A tryptophan on one of the target's helices stands out in this site, its broad ring flanked by leucines and a phenylalanine. The target is a bacterial HTH arsR-type domain-containing protein, and the binder is a 76-residue minibinder that meets it with two helices. All structures and binding effects here are model predictions, so experiments might show something different.

Target sequence: MTVDSAQLAALGDTTRRRIFELIAERPRSVAEITRQVAVSQSAVSQHLKVLKSSRLVRAEPKGASNVYHIDPHGLGQMRAWLDRFWSKTLAAYKQAVETPPEERP

Starting binder: SRELQRTISAFLKLFLKTIFGVKAKKKNKRAFYAAGGKKRARLRKEAKRMIATLEKQYAHLNYLAAKIKKLKKALQ

Each candidate is compared with its parent, the best design so far. Residues belong to the binder unless marked as the target's.

## Candidate 1: K23A

K23, on helix 1, has no lasting contact with the target. The K23A variant is expected to bind on par with the parent. Alanine makes no contact either, so little seems to be at stake, and the change is set aside.

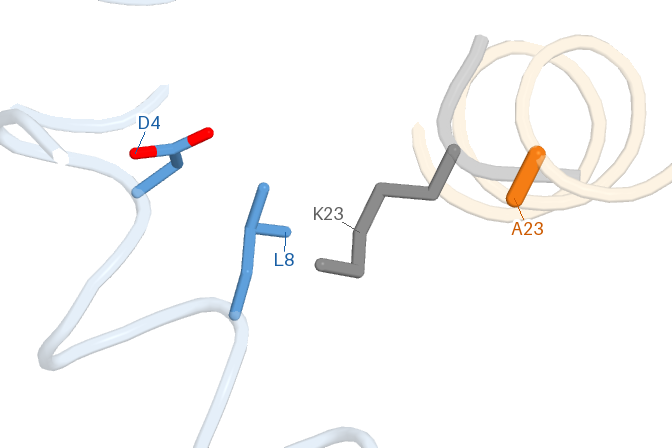
K23A near target D4 and L8, with the old side chain gray, the new one orange and target residues blue. The close-ups each come from a single predicted structure, whose polar contacts are dashed; the text goes by what most predictions agree on, which may be fewer bonds.

## Candidate 2: F11Y

F11, also on helix 1, lacks a steady partner. After F11Y, the predicted affinity is higher. The added hydroxyl hydrogen-bonds to target R79, probably giving an idle ring a polar anchor. This becomes the parent.

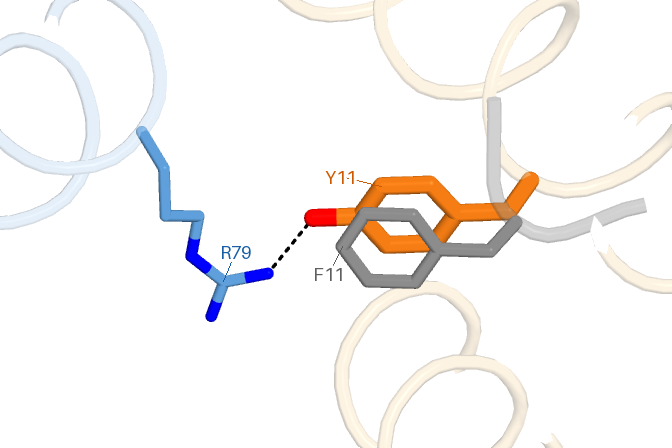
F11Y beside target R79.

## Candidate 3: F32W

F32, late in helix 1, rests against target Y93, A96 and V97. The prediction flags F32W as possibly neutral for affinity. Tryptophan keeps the latter two contacts but loses target Y93, while K13 and K23 gain salt bridges to target E25 and D4. These shifts may cancel, and F32 stays.

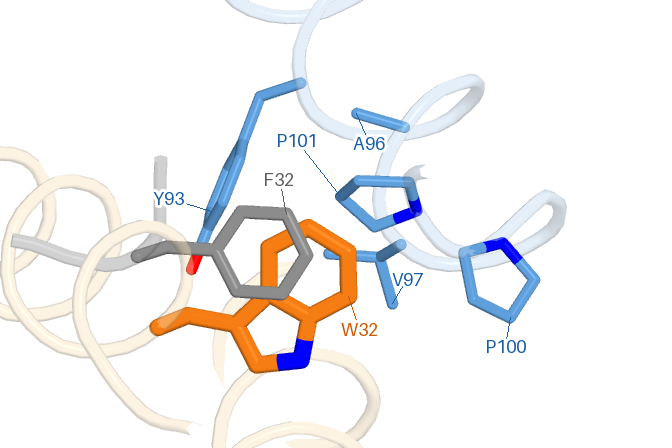
F32W with target Y93, A96 and V97.

## Candidate 4: K29E/R40K/L54A

K29 on helix 1 touches target Y93. On helix 2, R40 grazes target P101 and L54 meets target W86. The modelled interaction keeps the parent's strength. K40 loses its marginal contact, but E29 and A54 retain their partners, suggesting some tolerance for reversed charge and smaller size. None is kept.

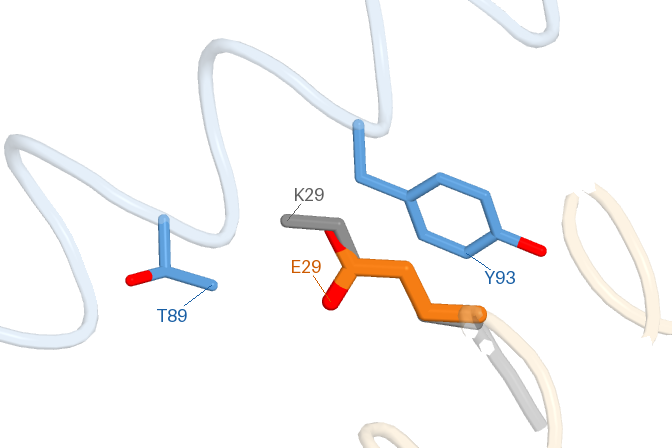
K29E with target T89 and Y93.

## Candidate 5: L54Y/E55W

Both old residues lie against target W86, and E55 forms a salt bridge with target K94. The computed binding call is unchanged. Both new rings touch target W86, and W55 also meets target L90 and K94. Added packing may merely repay the lost salt bridge, and the parent stands.

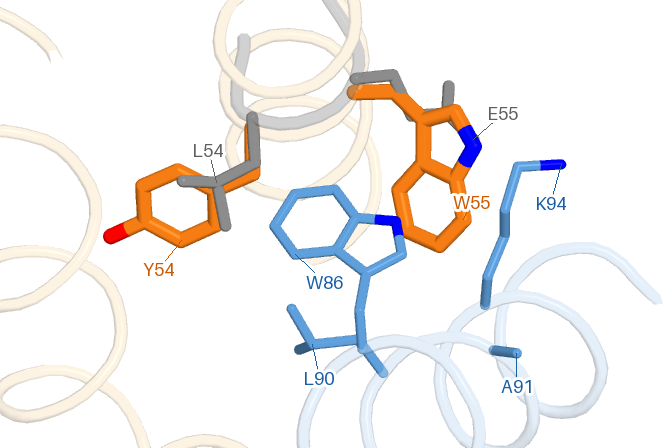
L54Y/E55W with target W86, L90 and K94.

## Candidate 6: K29M

K29 leans on target Y93. The K29M variant is predicted to bind more strongly than the parent. Methionine keeps that contact and adds target F85, and a flexible, uncharged chain likely suits these aromatic rings better. M29 is carried forward.

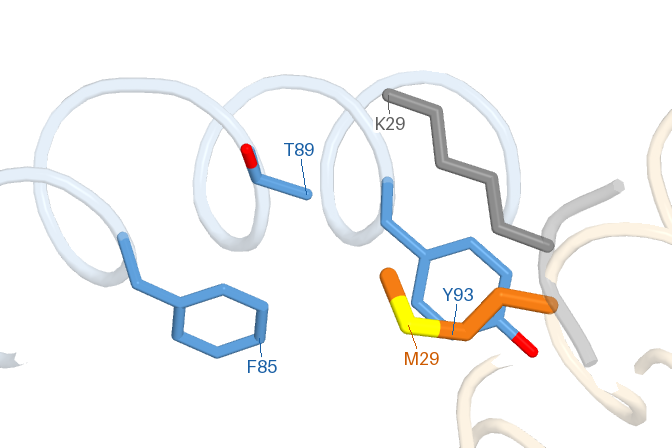
K29M with target F85, T89 and Y93.

## Candidate 7: K13R/K26G/Y58L

On helix 1, K13 has no steady partner, while K26 touches target M1 and pairs with target D4. Y58 on helix 2 sits against target L82 and W86 and hydrogen-bonds to target D83. After these changes, the predicted affinity is lower.

R13 and G26 make no stable contact, L58 keeps only target W86, and Y11 loses its hydrogen bond. Losing the tyrosine or loosening the helix with glycine could each contribute. All three are dropped.

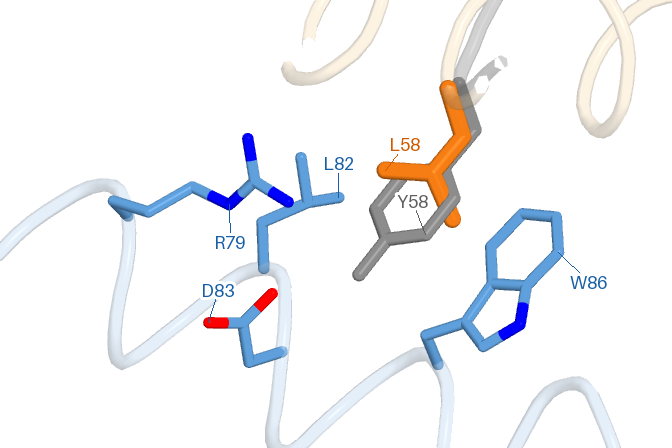
Y58L with target L82, D83 and W86.

## Candidate 8: K26M

Here K26, the partner of target M1 and D4, changes alone. K26M is flagged as having possibly no effect on predicted affinity. Methionine only brushes target T2 and F85, and I19 shifts from target W81 to M78. The lysine's salt bridge appears dispensable, though the parent is retained.

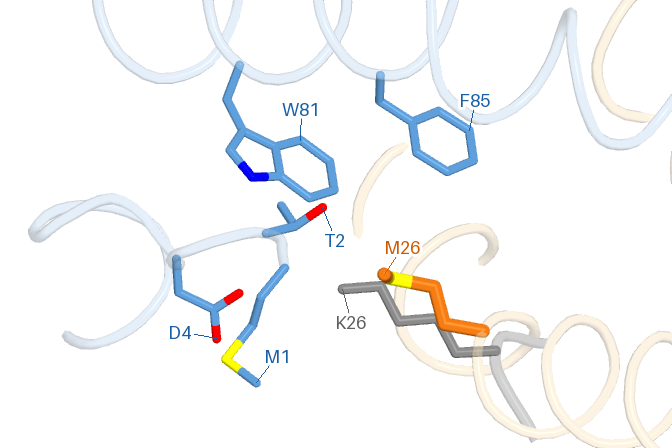
K26M with target M1, T2, D4 and F85.

## Candidate 9: R44P

R44 on helix 2 lies against target V97 and hydrogen-bonds to its backbone. The modelled interaction loses strength against the parent. Proline makes neither contact and, lacking a backbone NH, may also disturb the helix. R44 stays.

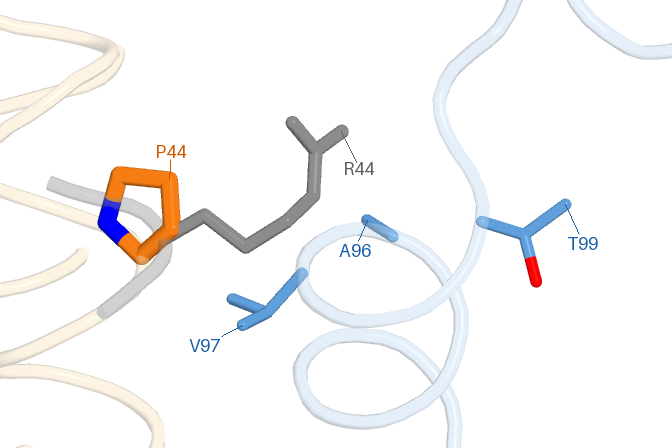
R44P with target A96, V97 and T99.

## Candidate 10: L16V

L16 on helix 1 contacts target F20 and E21. The computed call for L16V is unchanged binding. Valine meets target R17 and F20, and the binder's own F20 picks up target G12. A smaller hydrophobic residue seems adequate, but it is not adopted.

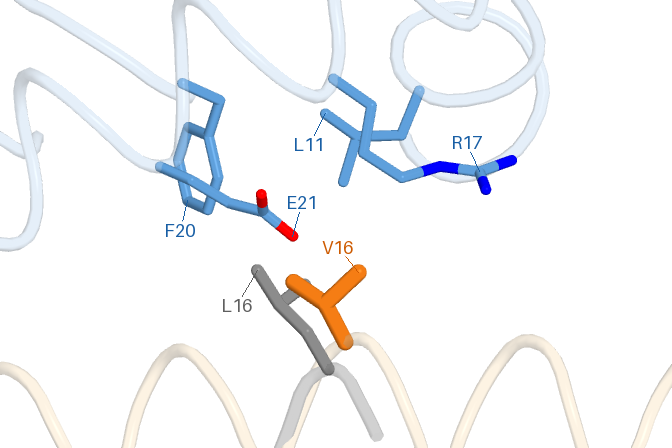
L16V with target R17, F20 and E21.

## Candidate 11: M29I/G37E/Y58I

M29 touches target F85 and Y93, loop residue G37 skims target R104, and Y58 engages target L82, D83 and W86. This variant is expected to bind far more weakly than the parent.

I29 keeps both partners, E37 has none, and I58 holds only target W86, although K13 gains a salt bridge to target E25. Position 58 is a plausible cause, but replacing a loop glycine or adding β-branched residues to helices could also strain the fold. The parent stands.

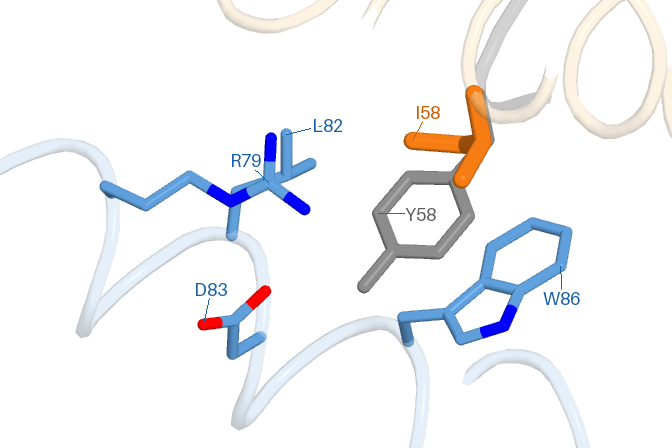
Y58I with target L82, D83 and W86.

## Candidate 12: L16E/F20W/Y58F

L16 meets target F20 and E21, binder F20 on helix 1 meets target L11 and R17, and Y58 bonds to target D83. After these changes, the predicted affinity is far lower.

E16 forms a salt bridge with target R17 but sits near the like charge of target E21. W20 touches only target G12. F58 keeps its packing without the hydrogen bond, and Y11 and L54 lose contacts too. Repulsion, excess bulk and the missing hydroxyl are all possible causes, and nothing is kept.

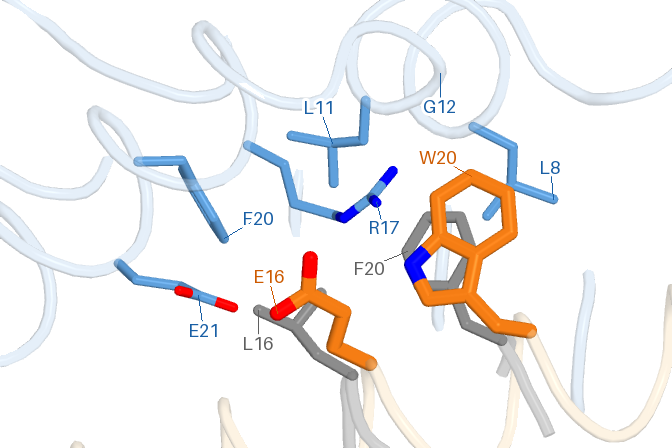
L16E/F20W with target L11, G12, R17, F20 and E21.

## Candidate 13: L12I/K25L/K26M

Along helix 1, L12 nestles among target A24, I70 and L75, K25 has no steady partner, and K26 meets target M1 and D4. The prediction flags a possible affinity gain.

I12 adds target F20, L25 reaches target Y93, and M26 settles on target F85. Nearby contacts rearrange, with N28 gaining a hydrogen bond to target Y93 as M50 and I51 leave that ring. Broader hydrophobic coverage may explain the gain. K26M alone is predicted to be neutral, which points to the other changes or to the combination. This becomes the parent.

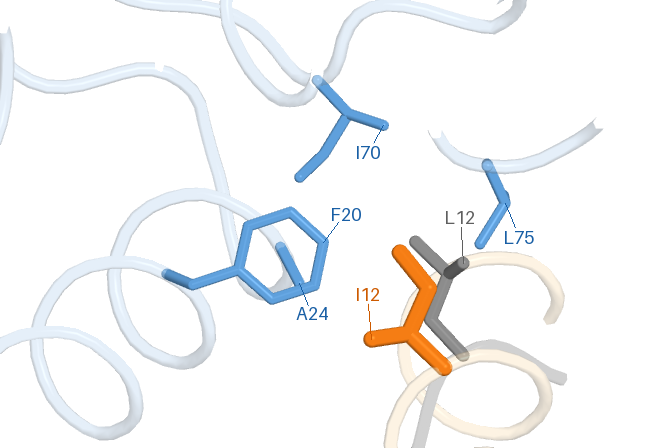
L12I with target F20, A24, I70 and L75.

## Candidate 14: Q5K/T18W/N28W

On helix 1, Q5 hydrogen-bonds to the backbone of target A24, T18 touches target L82, and N28 bonds to target Y93. The modelled interaction loses a great deal of strength against the parent.

K5 and W28 lose contact, while W18 adds target W86. Its bulk may displace neighbours, since I19 and V22 both leave target W81, but the lost hydrogen bonds could also matter. The changes are discarded.

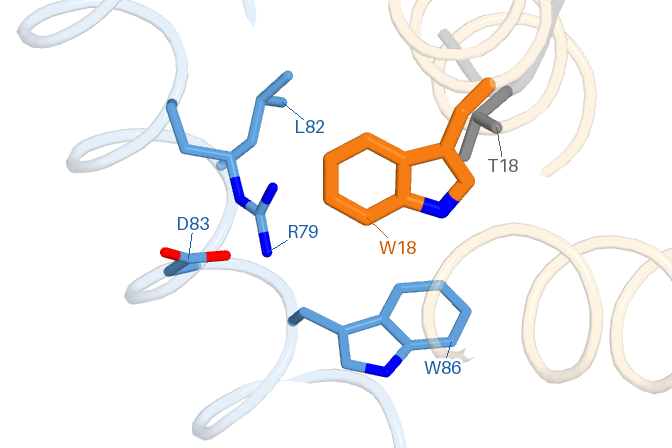
T18W with target L82 and W86.

## Candidate 15: L25M/Y58M

L25 rests on target Y93, and Y58 engages target L82, D83 and W86. The computed call is weakened binding. M25 adds target F85 and L90, while M58 preserves the packing but loses the bond to target D83. Extra nonpolar contact apparently cannot replace tyrosine's rigid ring and hydroxyl, though neither change is tested alone. The parent stays.

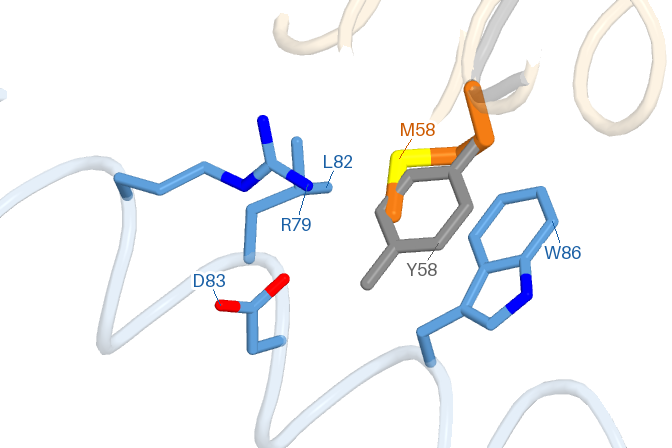
Y58M with target L82, D83 and W86.

## Candidate 16: I19A/N28D

I19 on helix 1 contacts target L8, W81 and L82, and N28 bonds to target Y93. The I19A/N28D variant is predicted to bind more strongly than the parent.

A19 keeps only target L8, and D28 has no steady partner, so the local contacts do not explain the gain. Helix 1 may seat differently, as K13 pairs with target E25, binder F20 reaches target L8, and K23 meets target D4. Both changes are carried forward.

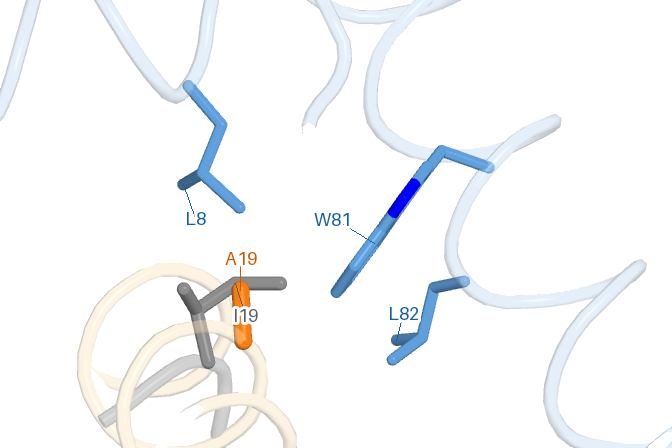
I19A with target L8, W81 and L82.

## Candidate 17: I12T/L16V/M26P

I12 sits among target F20, A24, I70 and L75. L16 meets target F20 and E21, and M26 lies on target F85 and Y93. After these changes, the predicted affinity is lower.

T12 loses target I70, V16 trades target E21 for R17, and P26 loses target F85. Since L16V is predicted to be neutral in an earlier parent, the likelier causes are a polar threonine in a hydrophobic patch and a proline within a helix. None is kept.

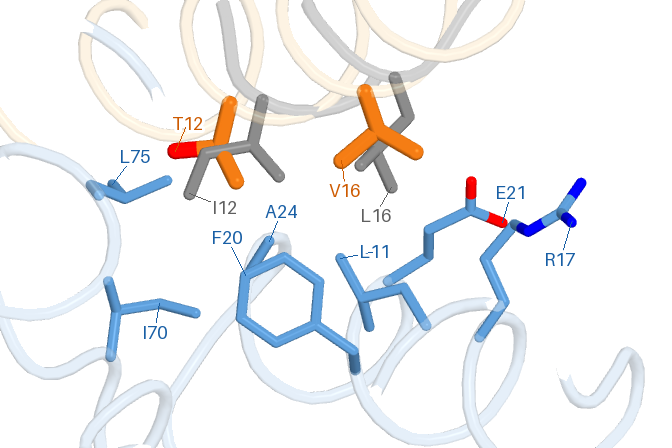
I12T/L16V with target R17, F20, E21, A24, I70 and L75.

## What the target wants

Candidate 16 is the best design overall, predicted to bind far better than the start. It carries F11Y/L12I/I19A/K25L/K26M/N28D/K29M.

Final binder: SRELQRTISAYIKLFLKTAFGVKALMKDMRAFYAAGGKKRARLRKEAKRMIATLEKQYAHLNYLAAKIKKLKKALQ

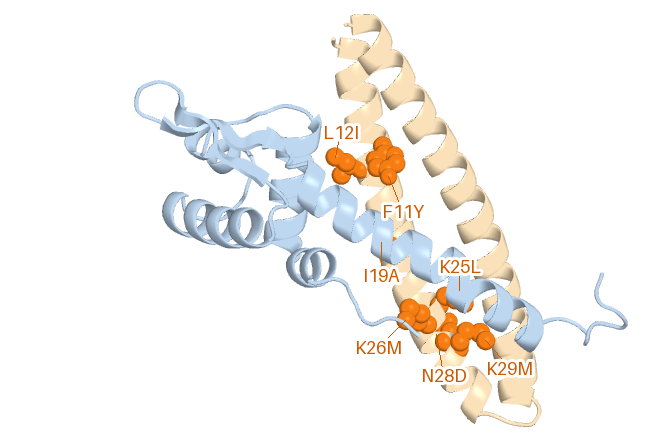
The final complex, with the target pale blue, the binder pale orange and side chains that differ from the start as orange spheres.

The predictions favor a long hydrophobic face on helix 1. Aliphatic residues at 12 and 16 cover the patch around target F20, while F15 meets target M78 and L82 and binder F20 meets target L8 and L11. Leucine at 25 and methionines at 26 and 29 suit target F85 and Y93. Alanine suffices at 19, at least alongside D28.

They also favor polar anchors beside this face: tyrosine at 11 for target R79, arginine at 44 for the backbone of target V97, and tyrosine at 58 to cover target L82 and W86 while bonding to target D83. Every candidate that replaces Y58 fares worse, although always with other changes present.

The predictions argue against proline in the contacting helices and, less certainly because the changes come in groups, against a polar residue at 12, an acid at 16 near target E21, and tryptophan at 18, 20 or 28. Larger rings at 32, 54 and 55 bring no predicted benefit.